Single-residue changes in a nanobody directed at a DNA-binding phage protein

Target sequence: MTLPDNYRRVLELIPTGSERPITNREIQRITGLSERAIREIVQRLTVSYKIPIGNVRGHNPGYYFPTNDAERFQGMIELDKQVTEEQKRLEVIKYGNLNEQDKYLKGGLV

Starting nanobody sequence: EVQLVESGGGVVQPGGSLRLSCVASRITVSDVYMAWYRQTPGNQRDWLATIGTRGNLFYADSVKGRFTVSRDNAKNTVYLQMNSLRPEDTALYYCRDFDNNYWGQGTLVTVSS

Modelled complex:
């Protein structure tokens, strides 16, 4: 199975372990790829090529290859929270009151 | 102000079972990611399992299939069911509010014949 050239370029930059993750911005500087292109490549490497790539935010942010279960968990927290928020949005679309906006557009005169 | 109080530790023979409890105060266990860790002397705390706000479960490979996390929202309590216990499971067990970084004081589990 052959990777596209840009996928390989990004994959080669991702460090092993969570000690020094590589940021999207640093990958941009090295590859010349856009922020969005890098996110799409990482998503494809994960989903299509089944490569676990952790992503952390906060003090020491960036991408890395997890080496143990704690690093797997650490690297998926932000994605898991995004899934939770999307599920909340979906529940409102599925089951929400179809006229709820009227509280704000019509009855919100006060 | 947040308190996490673990209980249920004790001495058990290899192959036995224990259920640990973590009772929380000043937080709601269903609003945060709650996790279990364990620690042996001279070592860092090892992550074991987490229950997310959706009730989604995550386990370390070392305990997968033997340990189960659950939550009782009415009692504001998280549980760790430990089955098929081994001597290497001997440790001080902690619960953690992962989101706010609060820890309990721990409960000791000893697995020995």
């Amino acid at each position: 199975m052959t990777l596209p050239d840009n996928y390989r370029r990004v994959l080669e930059l991702i460090p092993t372990g969570s000690e020094r993750p590589i940021t999207n911005r640093e990958i941009q500087r090295i590859t010349g790829l856009s922020e969005r292109a890098i996110r799409e490549i990482v998503q494809r490497l994960t989903v299509s090529y089944k490569i676990p790539i952790g992503n952390v935010r906060g003090h020491n942010p960036g991408y890395y290859f997890p080496t143990n279960d704690a690093e797997r968990f650490q690297g998926m927290i932000e994605l898991d929270k995004q899934v939770t928020e999307e599920q909340k949005r979906l529940e409102v679309i599925k089951y929400g009151n179809l006229n709820e906006q009227d509280k704000y557009l019509k009855g919100g005169l006060v | 102000e947040v308190q996490l109080v673990e209980s249920g530790g004790g001495v058990v023979q290899p192959g036995g079972s224990l259920r640990l409890s973590c009772v929380a105060s000043r937080i709601t266990v269903s609003d945060v990611y709650m996790a279990w860790y364990r620690q042996t002397p001279g070592n860092q705390r090892d992550w074991l399992a987490t229950i997310g706000t959706r009730g989604n479960l995550f386990y370390a490979d070392s305990v997968k299939g033997r340990f189960t996390v659950s939550r009782d929202n009415a009692k504001n309590t998280v549980y760790l069911q430990m089955n098929s216990l081994r001597p290497e499971d001997t440790a001080l067990y902690y619960c953690r509010d992962f989101d706010n970084n609060y820890w309990g004081q721990g409960t000791l589990v000893t697995v020995s014949s």

The site was a helical surface of the phage protein. At the start, nanobody residues W47, T50, F58 and F98 packed around target F73, while D61 hydrogen-bonded to the backbone-adjacent acidic site at target D69, despite their like charges. Nanobody Y33, R54 and N56 made polar contacts with target D80, and D99 paired with target K81.

All structures and binding outcomes here came from computation, not measurement. Residues are numbered sequentially along each chain, without an antibody numbering scheme. Each design made one change to the template, the best nanobody up to that point.

Design 1. Status of R54→Y in CDR2: predicted affinity stayed about level with the template. The arginine had formed a salt bridge with target D80 and a hydrogen bond to T84. Tyrosine gave these up, but packed against T84 and Q87 and hydrogen-bonded to E91. Either the new contacts compensated or the old ones had contributed little. R54 was kept.

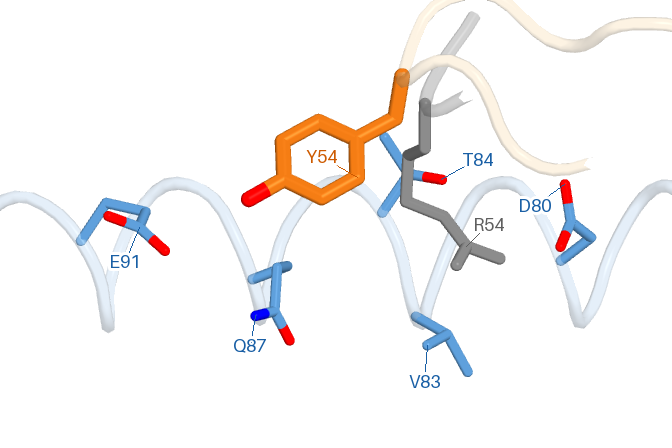
R54→Y near target D80, T84, Q87 and E91, with the old side chain gray, the new one orange and target residues blue. The close-ups each come from a single predicted structure, whose polar contacts are dashed; the text follows the consensus of the predictions, so the two can differ.

Design 2. The F58→Y change in CDR2 hurt predicted binding. Phenylalanine had rested against target F73 and M76, whereas the tyrosine variant could not be placed reliably on the target. The added hydroxyl may have been poorly accommodated in this nonpolar patch.

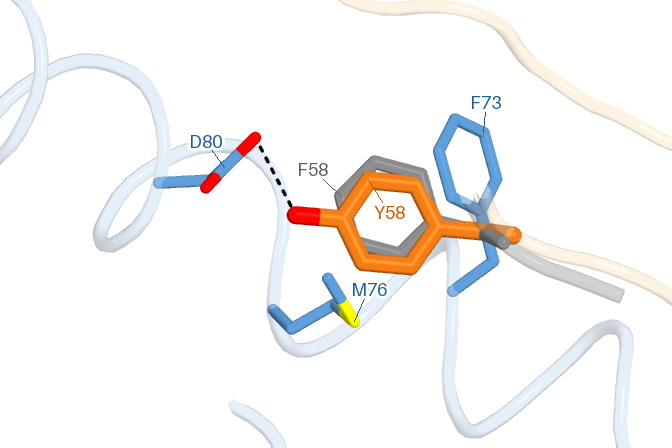
F58→Y with target F73, M76 and D80.

Design 3. It seemed that R54→G, when placed in the template, was favorable to modelled binding. The salt bridge to target D80 and the hydrogen bond to T84 disappeared, and glycine only grazed T84. These contacts did not explain the gain, although glycine may have eased crowding or strain in the loop. This design became the template.

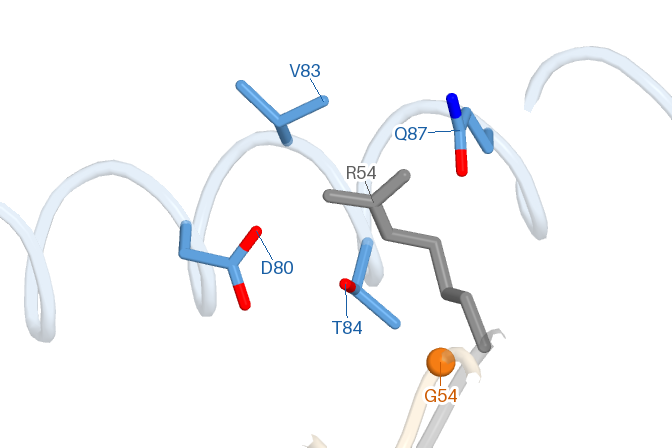
R54→G with target D80, V83, T84 and Q87.

Design 4. With T50→W in place in CDR2, the nanobody was predicted to underperform the template. Threonine had packed against target F73, and no dependable complex emerged with tryptophan. The large indole probably did not fit among the aromatic rings already gathered there.

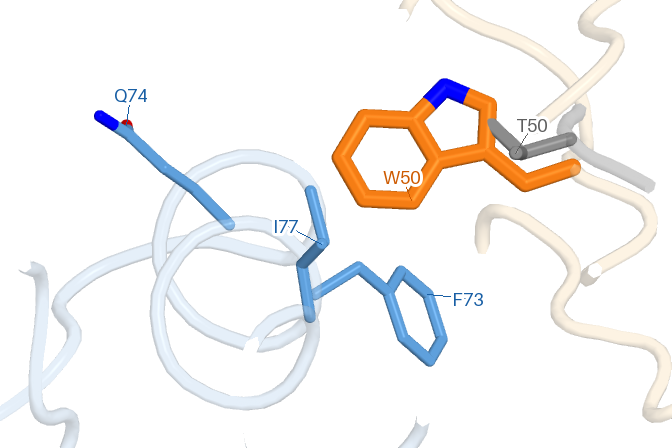
T50→W with target F73, Q74 and I77.

Design 5. Status of N56→R in CDR2: predicted affinity improved. Asparagine had only hydrogen-bonded to target D80. Arginine formed a salt bridge with D80, packed on V83, and hydrogen-bonded to the D80 backbone, T84 and Q87. Nanobody Y33 also gained a hydrogen bond to the backbone of target K81. A long, cationic side chain with several donors appeared well suited to this acidic and polar stretch. R56 joined G54 in the template.

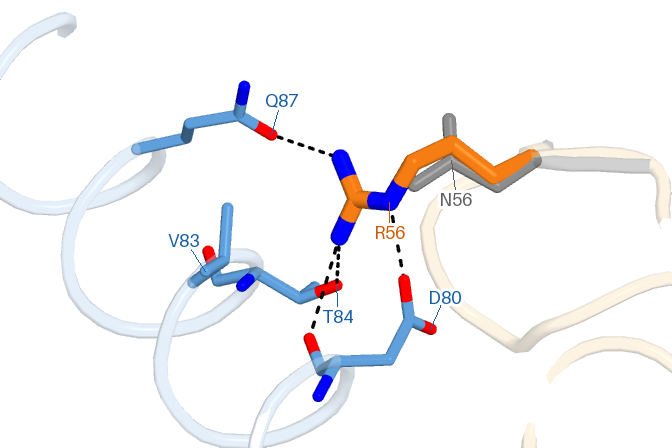
N56→R with target D80, V83, T84 and Q87.

Design 6. The R56→Q change hurt predicted binding severely. Glutamine still hydrogen-bonded to target D80 and T84, but lost the salt bridge and the contacts with V83 and Q87. The bond from Y33 to the target K81 backbone also went. Neutral hydrogen bonds seemed a poor substitute for arginine's charge and reach.

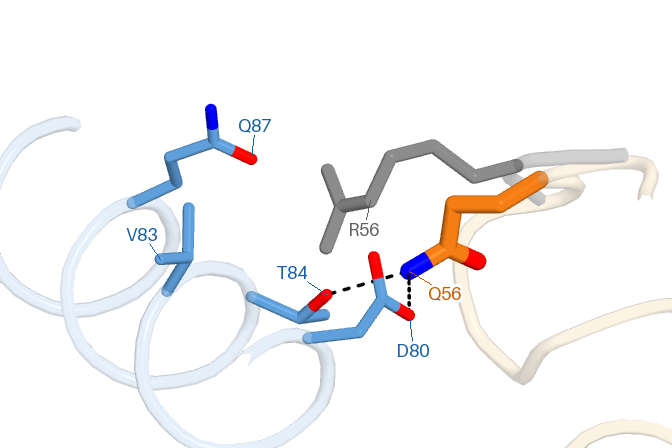
R56→Q with target D80, V83, T84 and Q87.

Design 7. It seemed that R56→S was unfavorable to computed binding. Serine kept a hydrogen bond to target D80 but was too short to reach further along the helix, and Y33 again lost its backbone bond. The contacts did not explain why serine cost less than glutamine.

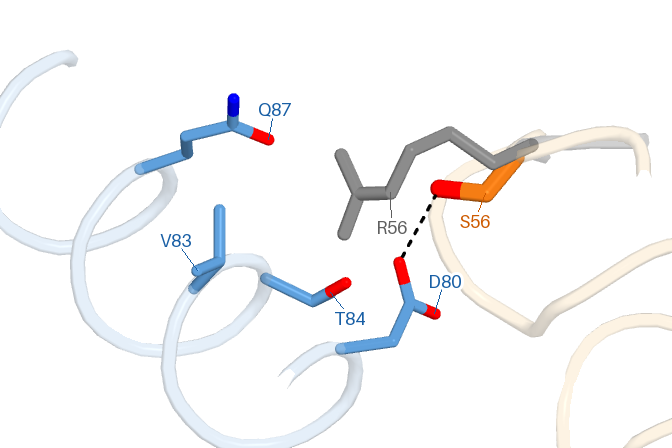
R56→S with target D80, V83, T84 and Q87.

Design 8. With Y33→K in CDR1, the nanobody was predicted to fall far short of the template. Tyrosine had packed against target D80 and K81 and hydrogen-bonded to both. The lysine variant had no trustworthy bound arrangement. Although lysine could in principle pair with D80, it lacked the flat ring and may have been repelled by K81.

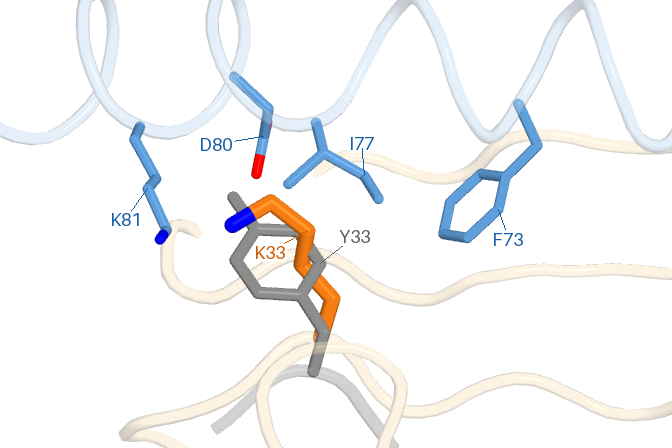
Y33→K with target F73, I77, D80 and K81.

Design 9. Status of D99→Q in CDR3: predicted affinity was essentially retained. The salt bridge to target K81 gave way to a marginal contact, while nanobody Y33 gained packing on target F73. The ion pair appeared dispensable, as solvent-exposed ones often are. The template kept D99.

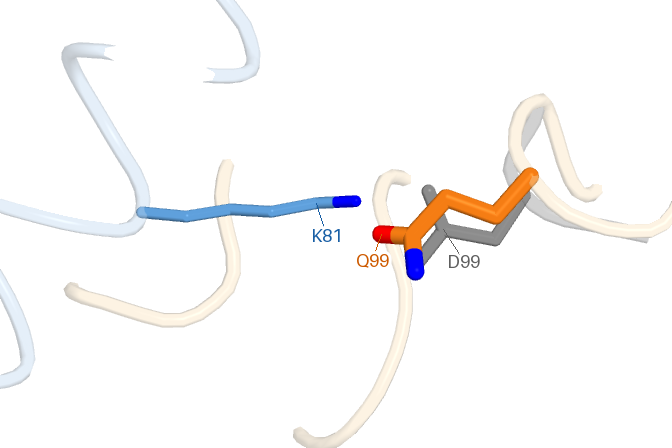
D99→Q with target K81.

Design 10. The Y33→W change hurt predicted binding greatly. In place of tyrosine's contacts with target D80 and K81, no convincing interface was modelled. Aromatic character alone was apparently insufficient, perhaps because tryptophan is wider and presents its hydrogen-bond donor at a different position.

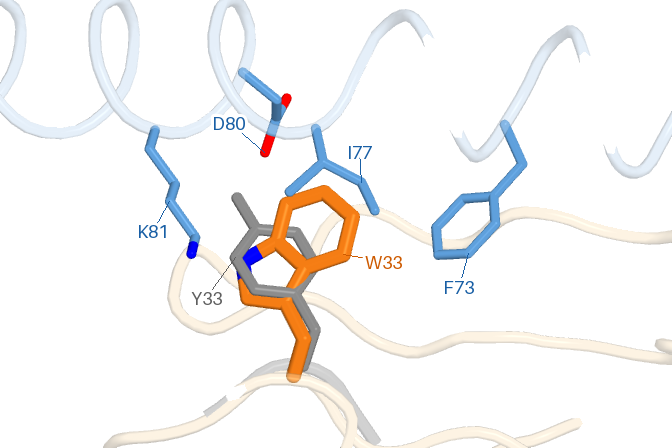
Y33→W with target F73, I77, D80 and K81.

Design 11. It seemed that R56→H was unfavorable to modelled binding. Histidine packed on and hydrogen-bonded to target D80, but made no salt bridge and missed V83, T84 and Q87. Y33 lost its backbone bond as well. Shorter and mostly uncharged at neutral pH, histidine appeared unable to stand in for arginine.

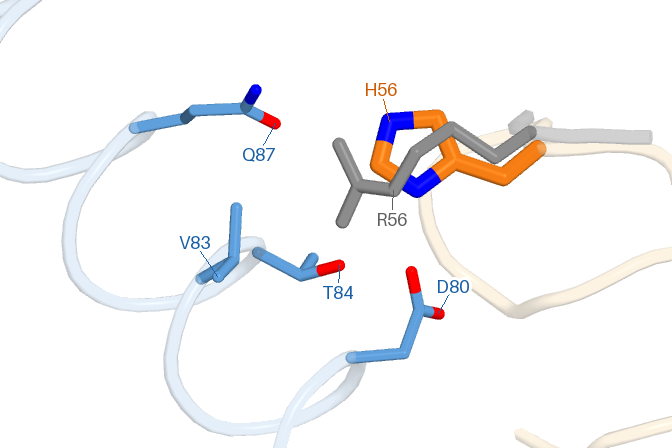
R56→H with target D80, V83, T84 and Q87.

Design 12. With F58→L in place, the nanobody was predicted to bind far more weakly than the template. Phenylalanine by now packed against target F73, M76 and D80, and leucine reached only the first two. Nanobody R56 exchanged packing on target V83 for packing on D80, and Y33 lost its backbone bond. The phenyl ring may therefore have both filled the patch and supported its neighbors.

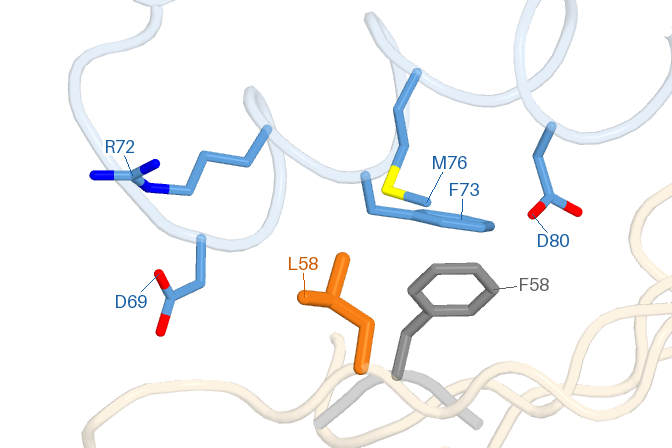
F58→L with target D69, R72, F73, M76 and D80.

Design 13. Status of R56→T: predicted affinity diminished. Like histidine, threonine contacted only target D80, through packing and a hydrogen bond, and the Y33 backbone bond was absent. Every replacement for R56 had kept a hydrogen bond to D80, suggesting that arginine's advantage lay in its charge, its reach or both.

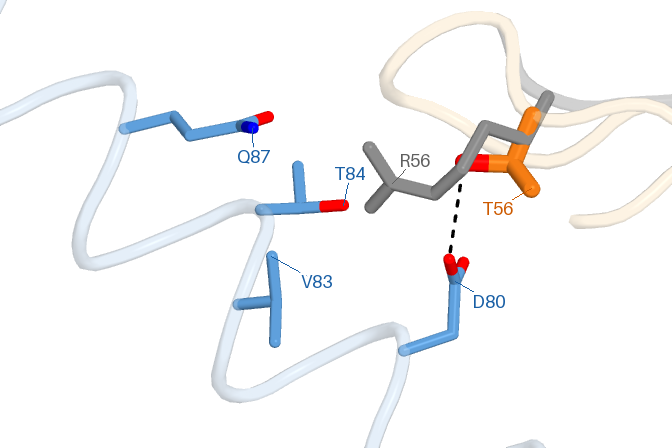
R56→T with target D80, V83, T84 and Q87.

Design 14. The T50→V change was roughly neutral for predicted binding. Valine packed on target F73 as threonine had. Nanobody Y33 gained contact with F73, while both Y33 and D99 lost their polar bonds to target K81. Given the tryptophan result, size seemed to matter more here than the hydroxyl. T50 was kept.

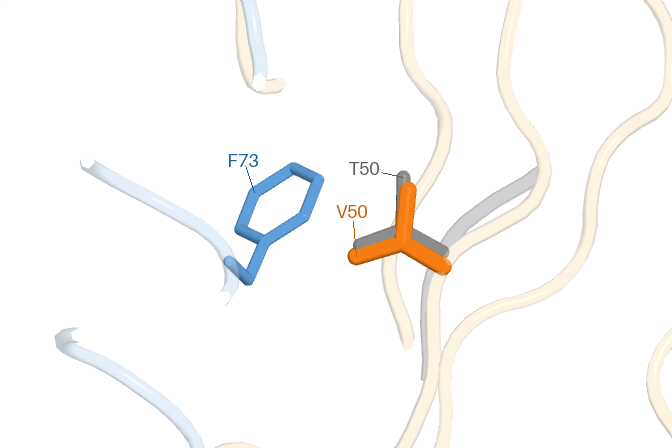
T50→V with target F73.

Design 15. It seemed that D99→L was favorable to computed binding. Leucine traded the salt bridge with target K81 for packing against I77. Nanobody F98 gained contact with target Q74, and Y33 packed on F73 while losing its backbone bond to K81. Since glutamine had also removed the charge without benefit, the added nonpolar packing was the likelier cause. L99 entered the template.

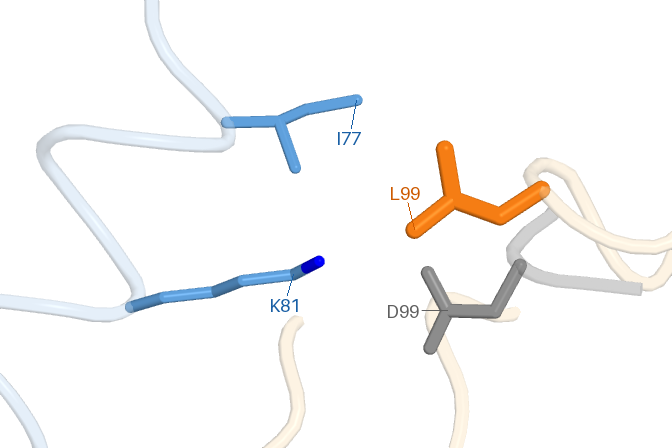
D99→L with target I77 and K81.

Design 16. With F98→W in CDR3, the nanobody was predicted to underperform the template. Tryptophan touched the same target residues as phenylalanine: F73, Q74 and I77. However, nanobody L99 lost its packing on I77, while A60 gained contact with target D69. The larger ring may have displaced the adjacent leucine.

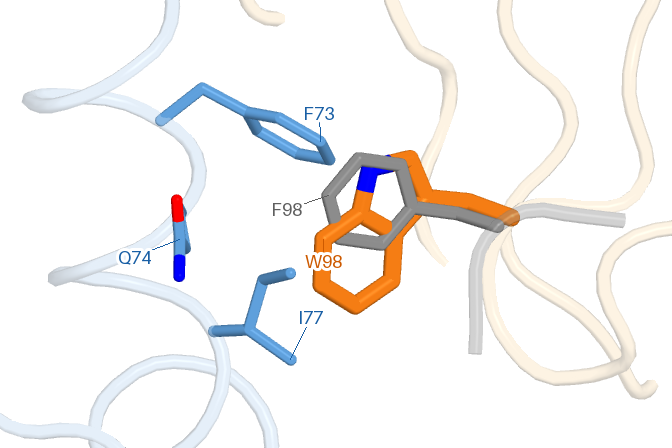
F98→W with target F73, Q74 and I77.

Design 17. The Y33→F change hurt predicted binding sharply. Phenylalanine preserved the packing against target F73, I77, D80 and K81, but could not hydrogen-bond to D80. Because only the hydroxyl was removed, this was the clearest indication that the tyrosine's bond to D80 was important.

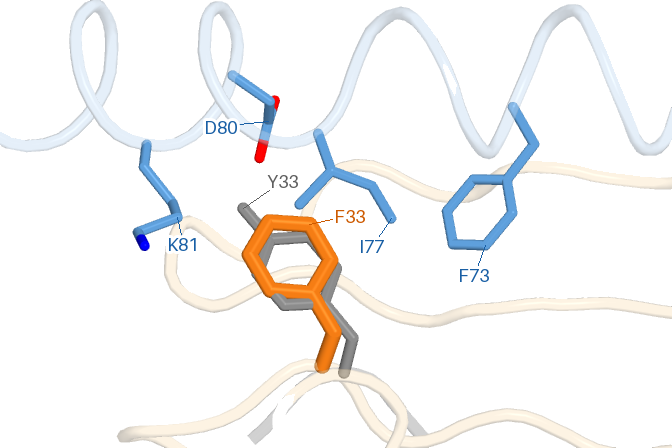
Y33→F with target F73, I77, D80 and K81.

The best nanobody was design 15, which carried R54→G, N56→R and D99→L. Its predicted binding was far better than that of the starting sequence, although confidence in the modelled interface was only moderate.

Final nanobody sequence: EVQLVESGGGVVQPGGSLRLSCVASRITVSDVYMAWYRQTPGNQRDWLATIGTGGRLFYADSVKGRFTVSRDNAKNTVYLQMNSLRPEDTALYYCRDFLNNYWGQGTLVTVSS

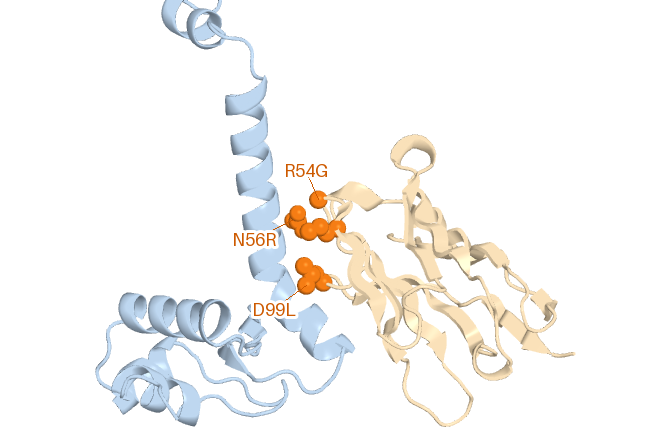
The final complex, with the target pale blue, the nanobody pale orange and the side chains that differ from the start as orange spheres.

The predictions favored a binder that engaged target D80 in two ways: through a tyrosine hydroxyl at position 33, and through an arginine at 56 that also reached target V83, T84 and Q87. Around target F73, M76 and I77, they favored closely fitted nonpolar side chains, with phenylalanine at 58 and 98, a small threonine or valine at 50, and leucine rather than aspartate or glutamine at 99. Glycine was preferred at 54. Framework residues W47 and D61 also contacted the target but were never varied.

The predictions argued against tryptophan at 33, 50 or 98, losing the hydroxyl at 33, tyrosine or leucine at 58, and shorter, neutral residues at 56. Salt bridges were not uniformly valuable: the models favored the one from position 56, but improved when those from 54 and 99 were given up.